# Fitting a helical minibinder to a DUF1801 protein

Exposed aromatic rings set among lysines and polar loops pose an awkward chemical problem. A binder has to cover the greasy surface without stranding the polar groups beside it, which give up their contact with water when buried. That is the situation at this site on a DUF1801 domain-containing protein from Flavobacteriaceae.

The target sequence: MQKIYSVEEYLELNSHYADELTVLRNIIMSTELEETVKWSIPTYCLNGKNILGLGAFKNHFCLWFHQGVFLKDAHNLLVNAQENKTKAMRQMRFKTKADIKEAAKLCKRSYRESTCW

The starting design, a 66-residue minibinder: SREELEDRLLELRDEAKLAYVYMGMELDEVSPRDRAARRRIRRVYRREDRPIQAEIAEVKAALARQ

Predicted structure:
């Protein structure tokens, strides 16, 4: 696993989704979440707690919601990709930029809920 | 075919990346002082990662023979 030290480096190494991830990054950065890198992915924190993460894969890109189990998901967009590993983590997967609209709502809601922690 | 092998290699790299990320997230959910739980999580990860890396090596060898 190649170790990554910055979000810019992550976008360079995953250039096929760099534009899409930048849209999500800009939405997240409109909040008070602090950007960092953990486990070689962009990770967004509030008061030392992980709130959101970004990921790029060959055929999709994704958001991780670290407290996703507590989010209202009226459109059933969140999945627990590793049900036996984490209890609160949820993932939303995308193939195109057009799929991002609902993600923006969930990112802002996840931030708002994290301010109560 | 070469295309099939290249596609498989990329799938395996995605699997390896996901396994690593979920190990890290699982470690983040347990106490830093819970050494037994943390050792178990890392051991499970190594058990998952080892066959992925072995298949990556086999696909790379097959590509070199193309």
């Amino acid at each position: 696993m190649q170790k990554i030290y910055s979000v810019e480096e992550y976008l360079e190494l995953n250039s096929h989704y760099a534009d899409e991830l930048t849209v999500l990054r800009n939405i997240i950065m409109s909040t008070e979440l602090e950007e960092t890198v953990k486990w070689s992915i962009p990770t967004y924190c509030l008061n030392g707690k992980n709130i959101l993460g970004l990921g790029a894969f060959k055929n999709h890109f994704c958001l991780w919601f670290h407290q996703g189990v507590f989010l209202k998901d009226a459109h059933n967009l969140l999945v627990n990709a590793q049900e036996n590993k984490t209890k609160a983590m949820r993932q939303m997967r995308f193939k195109t930029k057009a799929d991002i609209k609902e993600a923006a709502k969930l990112c802002k809601r996840s931030y708002r809920e994290s301010t109560c922690w | 075919s070469r295309e099939e092998l290249e596609d498989r290699l990329l799938e395996l790299r995605d699997e390896a990346k996901l396994a690593y990320v979920y190990m890290g997230m699982e470690l983040d959910e347990v106490s830093p002082r819970d050494r037994a739980a943390r050792r178990r999580i890392r051991r499970v990860y190594r058990r998952e990662d080892r066959p992925i890396q072995a298949e990556i090596a086999e696909v790379k060898a097959a590509l070199a023979r193309q």

The binder meets the target mostly through its first helix. The site includes target Ile41, Asn50, Trp64 and Met89 on strands, with Trp39, Phe57, Lys58, His66 and the stretch from Lys85 to Ala88 in loops. The structures here are computed, and every effect on binding is a prediction drawn from them, not a measurement. Each design makes one replacement in the incumbent, the best design so far.

## Design 1: Met25→Phe

Binder Met25 lies against target Trp39, Trp64, His66 and Met89. With phenylalanine in its place, predicted affinity is far higher, and this design becomes the incumbent.

The ring keeps those neighbors and also reaches target Ile41. Nearby, binder Asp28 gains a hydrogen bond to target His66, and binder Glu29 gains one to the backbone of target Ala88. A broad, rigid ring probably fills this aromatic-lined patch better than a flexible chain does.

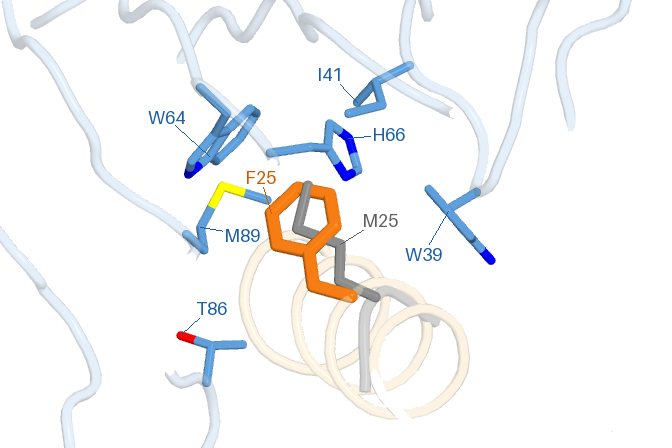
Met25→Phe, with the old side chain in gray, the new one in orange, and target residues including Trp39, Ile41 and Trp64 in blue. Throughout, dashed lines are the polar contacts of just the one model drawn; the text counts only contacts that most of the models share.

## Design 2: Glu26→Asp

Binder Glu26 rests against target Lys85, and aspartate offers the same charge on a shorter arm. The design ranks worse.

Asp26 trades that contact for a salt bridge with target Lys87. Binder Tyr22 loses target Thr86, and the binder's hydrogen bonds to His66 and the Lys87 backbone disappear. The new charge pair may not repay the disturbance around it.

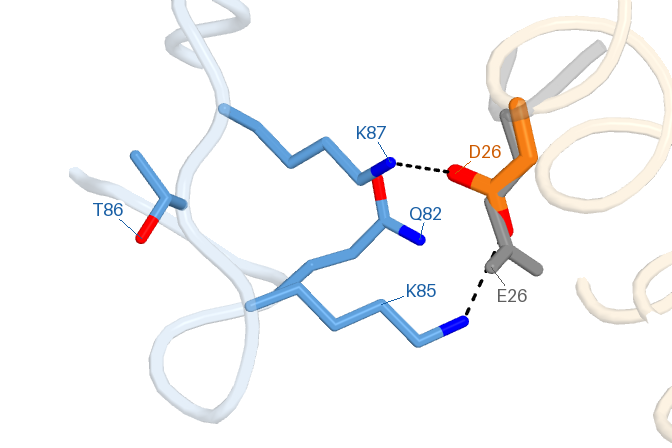
Glu26→Asp beside target Gln82, Lys85, Thr86 and Lys87.

## Design 3: Glu26→Tyr

The same glutamate, alongside target Lys85, now gives way to a large, neutral tyrosine. Computed binding goes down.

Tyr26 hydrogen-bonds to target Gln82 and touches Lys85 and Thr86. However, binder Tyr22 loses Thr86, and binder Asp28 loses its bond to target His66. The ring seems to make its contacts at its neighbors' expense.

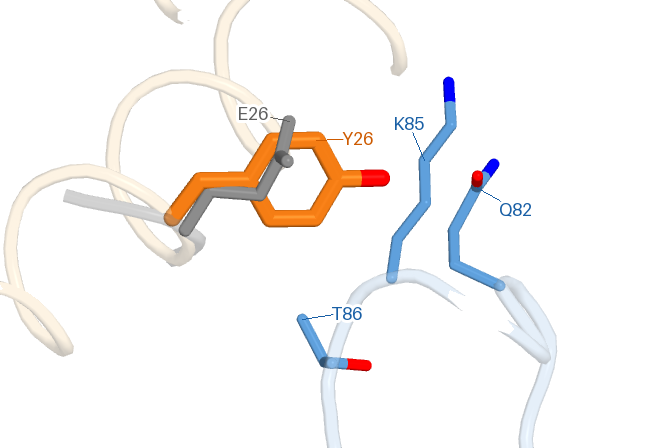
Glu26→Tyr with target Gln82, Lys85 and Thr86.

## Design 4: Phe25→Ile

Isoleucine, hydrophobic and branched near the backbone, replaces the binder ring that touches target Trp39, Ile41, Trp64, His66 and Met89. This is predicted to destabilize the complex greatly.

Ile25 meets target Trp39, Thr86 and Met89 but misses Ile41, Trp64 and His66, while binder Asp28 and Glu29 lose hydrogen bonds. Greasiness apparently cannot substitute for reach and shape.

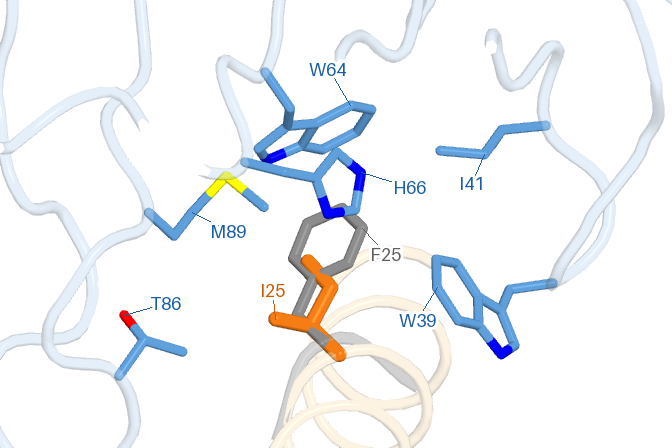
Phe25→Ile among target Trp39, Ile41, Trp64, His66, Thr86 and Met89.

## Design 5: Asp14→Val

Binder Asp14 touches target Phe57 and Lys58 and hydrogen-bonds to the Lys58 backbone. A valine here ranks far worse.

Val14 still contacts Phe57, but its side chain cannot form a hydrogen bond. Binder Leu10 parts from Lys58, and two turns away binder Tyr22 loses its hydrogen bond to target Trp64. The aspartate may help hold the whole helix in position.

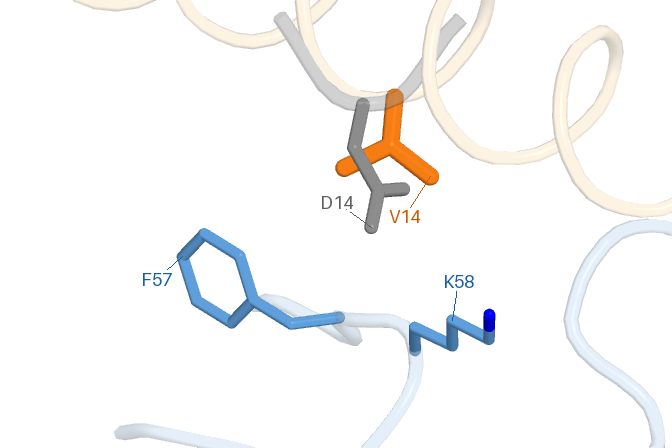
Asp14→Val next to target Phe57 and Lys58.

## Design 6: Phe25→Leu

Leucine branches at the same carbon as binder Phe25, whose ring spans the patch around target Trp39, Trp64 and Met89. With this replacement, predicted affinity is far lower.

Leu25 retains only Met89. Binder Gly24 and Leu27 pick up contacts with Trp39, but hydrogen bonds to target Trp64 and His66 vanish. The helix probably settles differently over an underfilled patch.

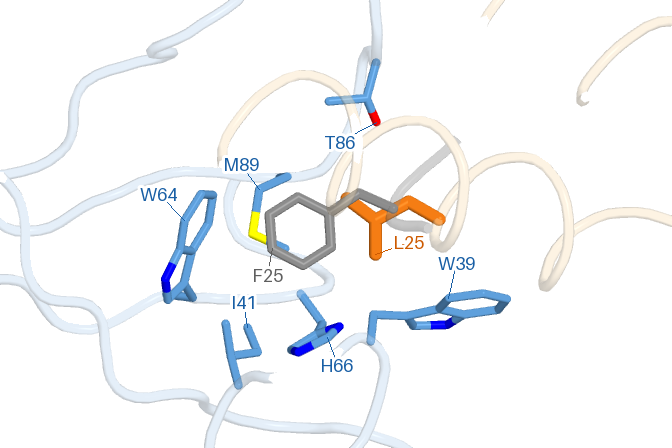
Phe25→Leu facing target Trp39, Ile41, Trp64, His66 and Met89.

## Design 7: Asp7→Tyr

Near the start of the helix, binder Asp7 forms a salt bridge with target Lys58. Replacing it with tyrosine leaves computed binding about the same, so the incumbent stays.

Tyr7 leans against the lysine, which also loses its salt bridge with binder Glu11. Either the new contact offsets the lost charge pairs, or those pairs contribute little, as is common where water competes for them.

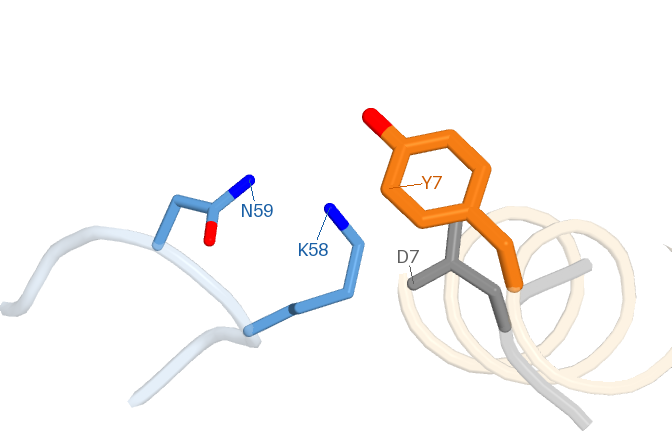
Asp7→Tyr near target Lys58 and Asn59.

## Design 8: Phe25→Gln

Glutamine puts a polar amide where binder Phe25 meets target Trp39, Ile41, Trp64, His66 and Met89. Computed binding drops sharply.

Gln25 hydrogen-bonds to His66 and stays beside Met89, but lets go of both tryptophans and Ile41. Binder Asp28 meanwhile loses its own bond to His66. The amide is likely poor compensation for so much lost nonpolar contact.

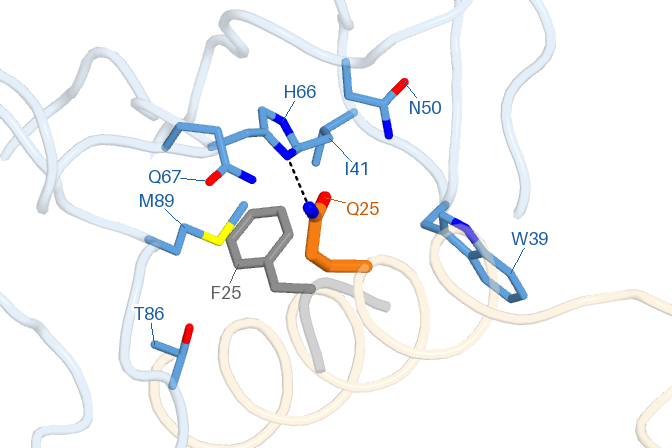
Phe25→Gln with target residues including Trp39, Ile41, His66 and Met89.

## Design 9: Asp14→Thr

Threonine has valine's shape but carries a hydroxyl. It replaces binder Asp14, which touches target Phe57 and bonds to the Lys58 backbone. The result ranks worse.

Thr14 only grazes Phe57, and the backbone bond is absent. As with valine, binder Tyr22 loses its bond to target Trp64. Polarity alone seems insufficient without the geometry or charge of aspartate.

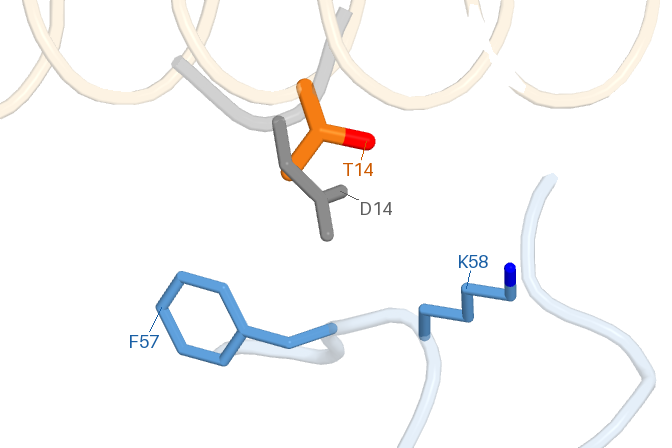
Asp14→Thr alongside target Phe57 and Lys58.

## Design 10: Val21→Ile

Binder Val21 sits on target Ile41 and Trp64, and isoleucine extends it by one carbon. The replacement is predicted to stabilize the complex, giving a new incumbent that carries both Ile21 and Phe25.

Ile21 has the same partners, so no new contact explains the gain. One plausible reading is that the extra carbon fits more snugly against these nonpolar strand residues.

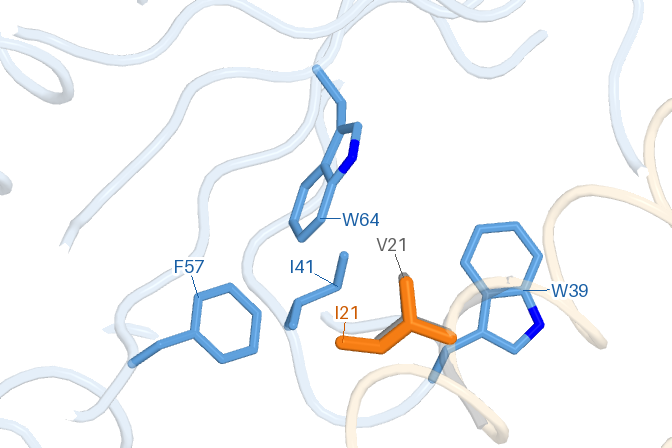
Val21→Ile amid target Trp39, Ile41, Phe57 and Trp64.

## Design 11: Glu26→Tyr alongside Ile21

Binder Glu26 still lies against target Lys85, and tyrosine now replaces it in the new incumbent. Predicted affinity is lower.

Tyr26 again hydrogen-bonds to target Gln82 and contacts Lys85 and Thr86, while binder Tyr22 loses its close fit with target Trp64 and Thr86. The two tyrosines, one helical turn apart, may compete for room.

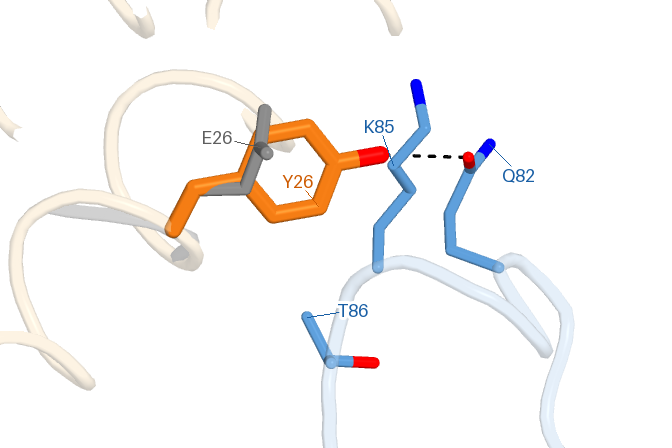
Glu26→Tyr shown against target Gln82, Lys85 and Thr86.

## Design 12: Glu29→Asn

Binder Glu29 touches target Thr86 and hydrogen-bonds to the backbone of Lys87, Ala88 and Met89. With the shorter, neutral asparagine, the design ranks worse.

Asn29 merely brushes Thr86 and makes none of those bonds, and binder Glu48 loses its salt bridge with target Lys85. A carboxylate is well suited to gathering consecutive backbone NH groups, and asparagine probably lacks the reach and charge to do so.

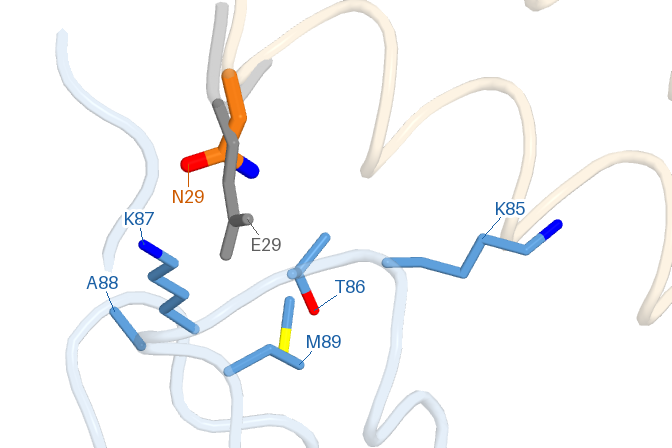
Glu29→Asn beside the target stretch from Lys85 to Met89.

## Design 13: Gly24→Met

Binder Gly24 makes only glancing contact with target Trp39. When methionine supplies a side chain, computed binding goes down.

Met24 does lie against the tryptophan, and the only loss is the distant salt bridge between binder Glu11 and target Lys58. These contacts do not readily explain the result.

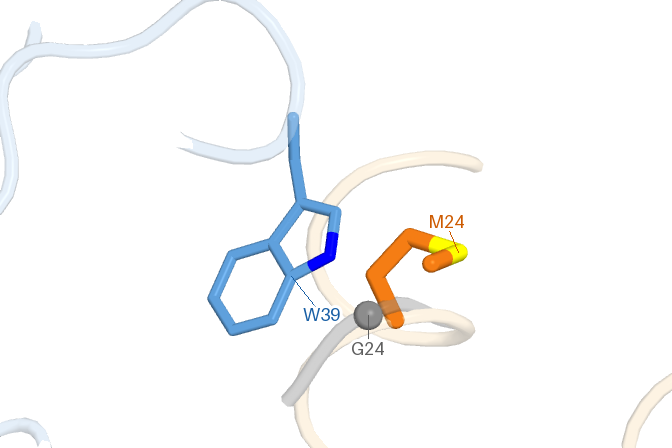
Gly24→Met next to target Trp39.

## Design 14: Asp28→His

Binder Asp28 rests on target Trp39 and hydrogen-bonds to Asn50 and His66. Histidine at this position is predicted to destabilize the complex.

His28 keeps the Trp39 contact and the Asn50 bond, and presses against Asn50 as well, but the bond to target His66 is gone. A compact carboxylate seems better able to serve both polar partners at once.

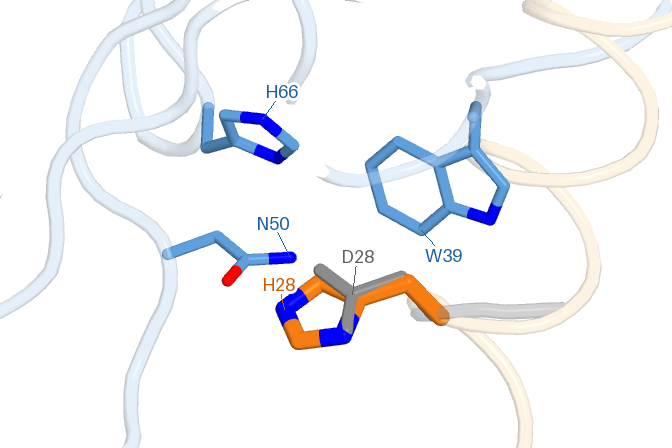
Asp28→His with target Trp39, Asn50 and His66.

## Design 15: Phe25→Met

With Ile21 in place, the original methionine returns to binder position 25, where phenylalanine touches target Trp39, Ile41, Trp64, His66 and Met89. Predicted affinity is lower.

Met25 holds on to both tryptophans and Met89 but misses Ile41 and His66. The larger side chain at binder position 21 apparently does not make the ring's coverage redundant.

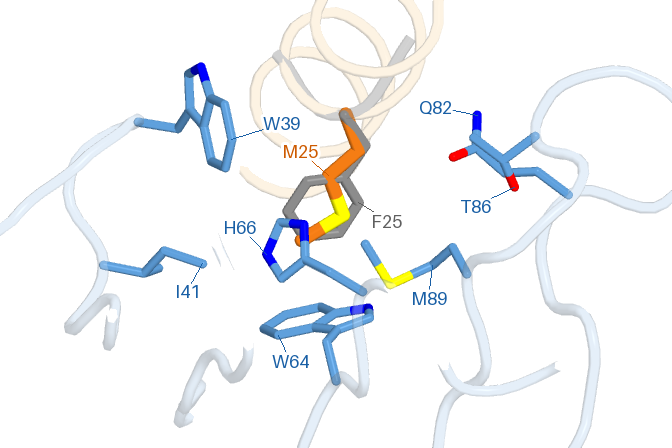
Phe25→Met surrounded by target Trp39, Ile41, Trp64, His66 and Met89.

## Design 16: Phe25→Val

Binder Phe25, in contact with both target tryptophans, Ile41, His66 and Met89, becomes a compact valine. This design ranks far worse.

Val25 reaches only Trp39 and Met89. Binder Tyr22 finds new contacts with target Lys85 and Met89, but binder Glu29 loses its bonds to the backbone of target Lys87 and Ala88. As with isoleucine, a short, branched residue likely leaves a gap and unsettles the nearby polar contacts.

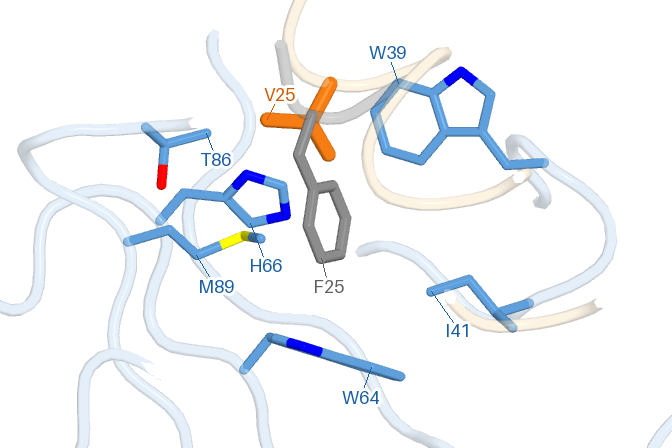
Phe25→Val opposite target Trp39, Ile41, Trp64, His66 and Met89.

## Design 17: Asp14→Trp

Tryptophan brings a large aromatic surface to binder position 14, where aspartate touches target Phe57 and bonds to the Lys58 backbone. Computed binding falls steeply.

Trp14 spreads across target His16, Ala56, Phe57 and Lys58. Yet the backbone bond is lost, as is the bond between binder Tyr22 and target Trp64. Valine and threonine share both losses, which suggests that these bonds matter more than added surface.

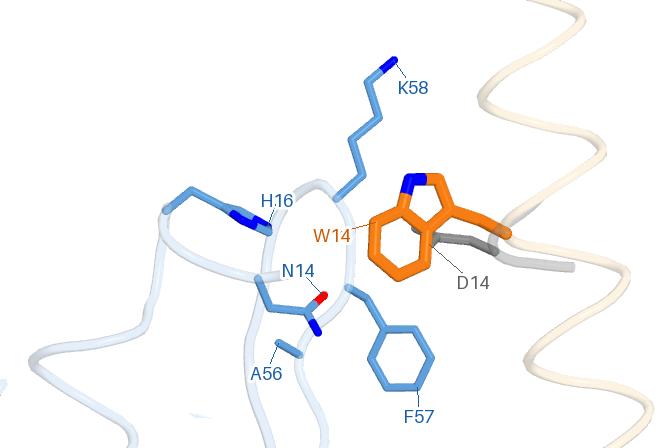
Asp14→Trp near target His16, Ala56, Phe57 and Lys58.

## Design 18: Glu26→Lys

Lysine reverses the charge of binder Glu26, the neighbor of target Lys85. The replacement is predicted to destabilize the complex.

Lys26 still touches Lys85, bringing like charges together. Repulsion may contribute, but binder Tyr22 also slips from target Trp64 and Thr86, and binder Glu29 loses its bond to the backbone of target Met89.

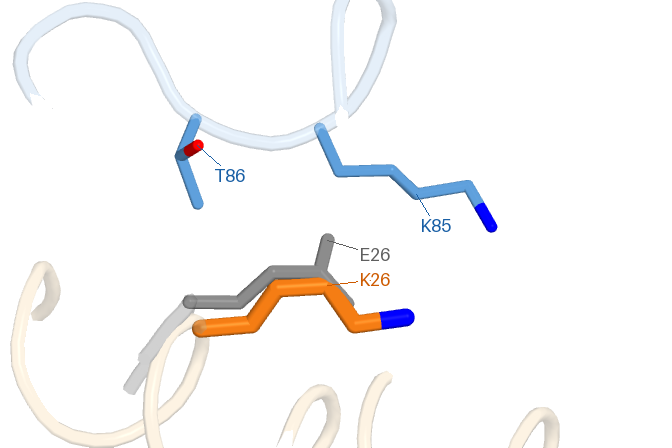
Glu26→Lys beside target Lys85 and Thr86.

## Design 19: Glu26→Ser

A small serine takes the place of binder Glu26 against target Lys85. Predicted affinity is essentially unchanged, and the incumbent is kept.

Ser26 hydrogen-bonds to the Lys85 backbone with no losses elsewhere. Aspartate, tyrosine and lysine all separate binder Tyr22 from target Thr86, so leaving the neighbors undisturbed may matter more here than carrying a negative charge.

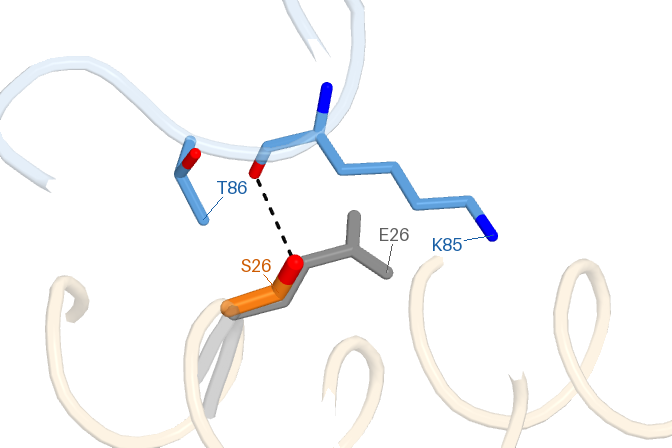
Glu26→Ser with target Lys85 and Thr86.

## The final design: Val21→Ile and Met25→Phe

Design 10 is the best overall. With these two replacements it ranks far better than the starting design, and its interface is predicted with confidence.

Its sequence: SREELEDRLLELRDEAKLAYIYMGFELDEVSPRDRAARRRIRRVYRREDRPIQAEIAEVKAALARQ

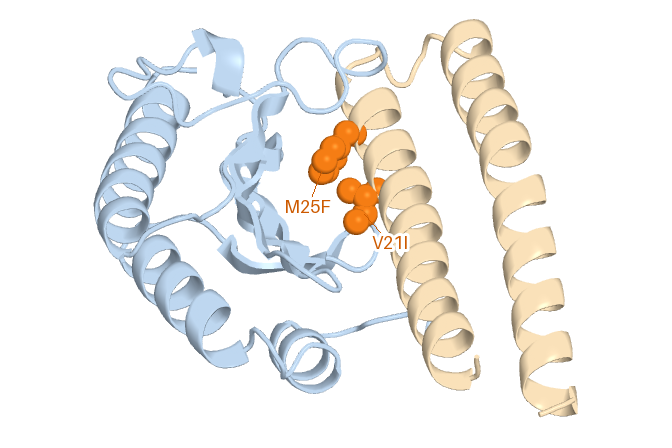
The final complex, with the target in pale blue, the binder in pale orange, and the Val21→Ile and Met25→Phe side chains as orange spheres.

## What this target wants from a binder

The predictions favor a helix with a well-filled hydrophobic center. At binder position 25 they prefer phenylalanine, which spans target Trp39, Ile41, Trp64, His66 and Met89. Methionine ranks lower, and leucine, isoleucine, valine and glutamine far lower. At position 21, isoleucine is favored over valine, while neighboring Tyr22, never itself replaced, hydrogen-bonds to target Trp64.

Around that center, the models favor precisely placed binder carboxylates: Asp14 for the backbone of target Lys58, Asp28 for target Asn50 and His66, and Glu29 for the target backbone from Lys87 to Met89. There is some latitude at binder position 7, which accepts tyrosine, and at position 26, which accepts serine.

The predictions argue against aspartate, tyrosine or lysine at position 26, methionine at position 24, and trading the anchoring carboxylates for bulk or generic polarity. On this surface, they favor tightening the hydrophobic fit while keeping the surrounding hydrogen bonds intact.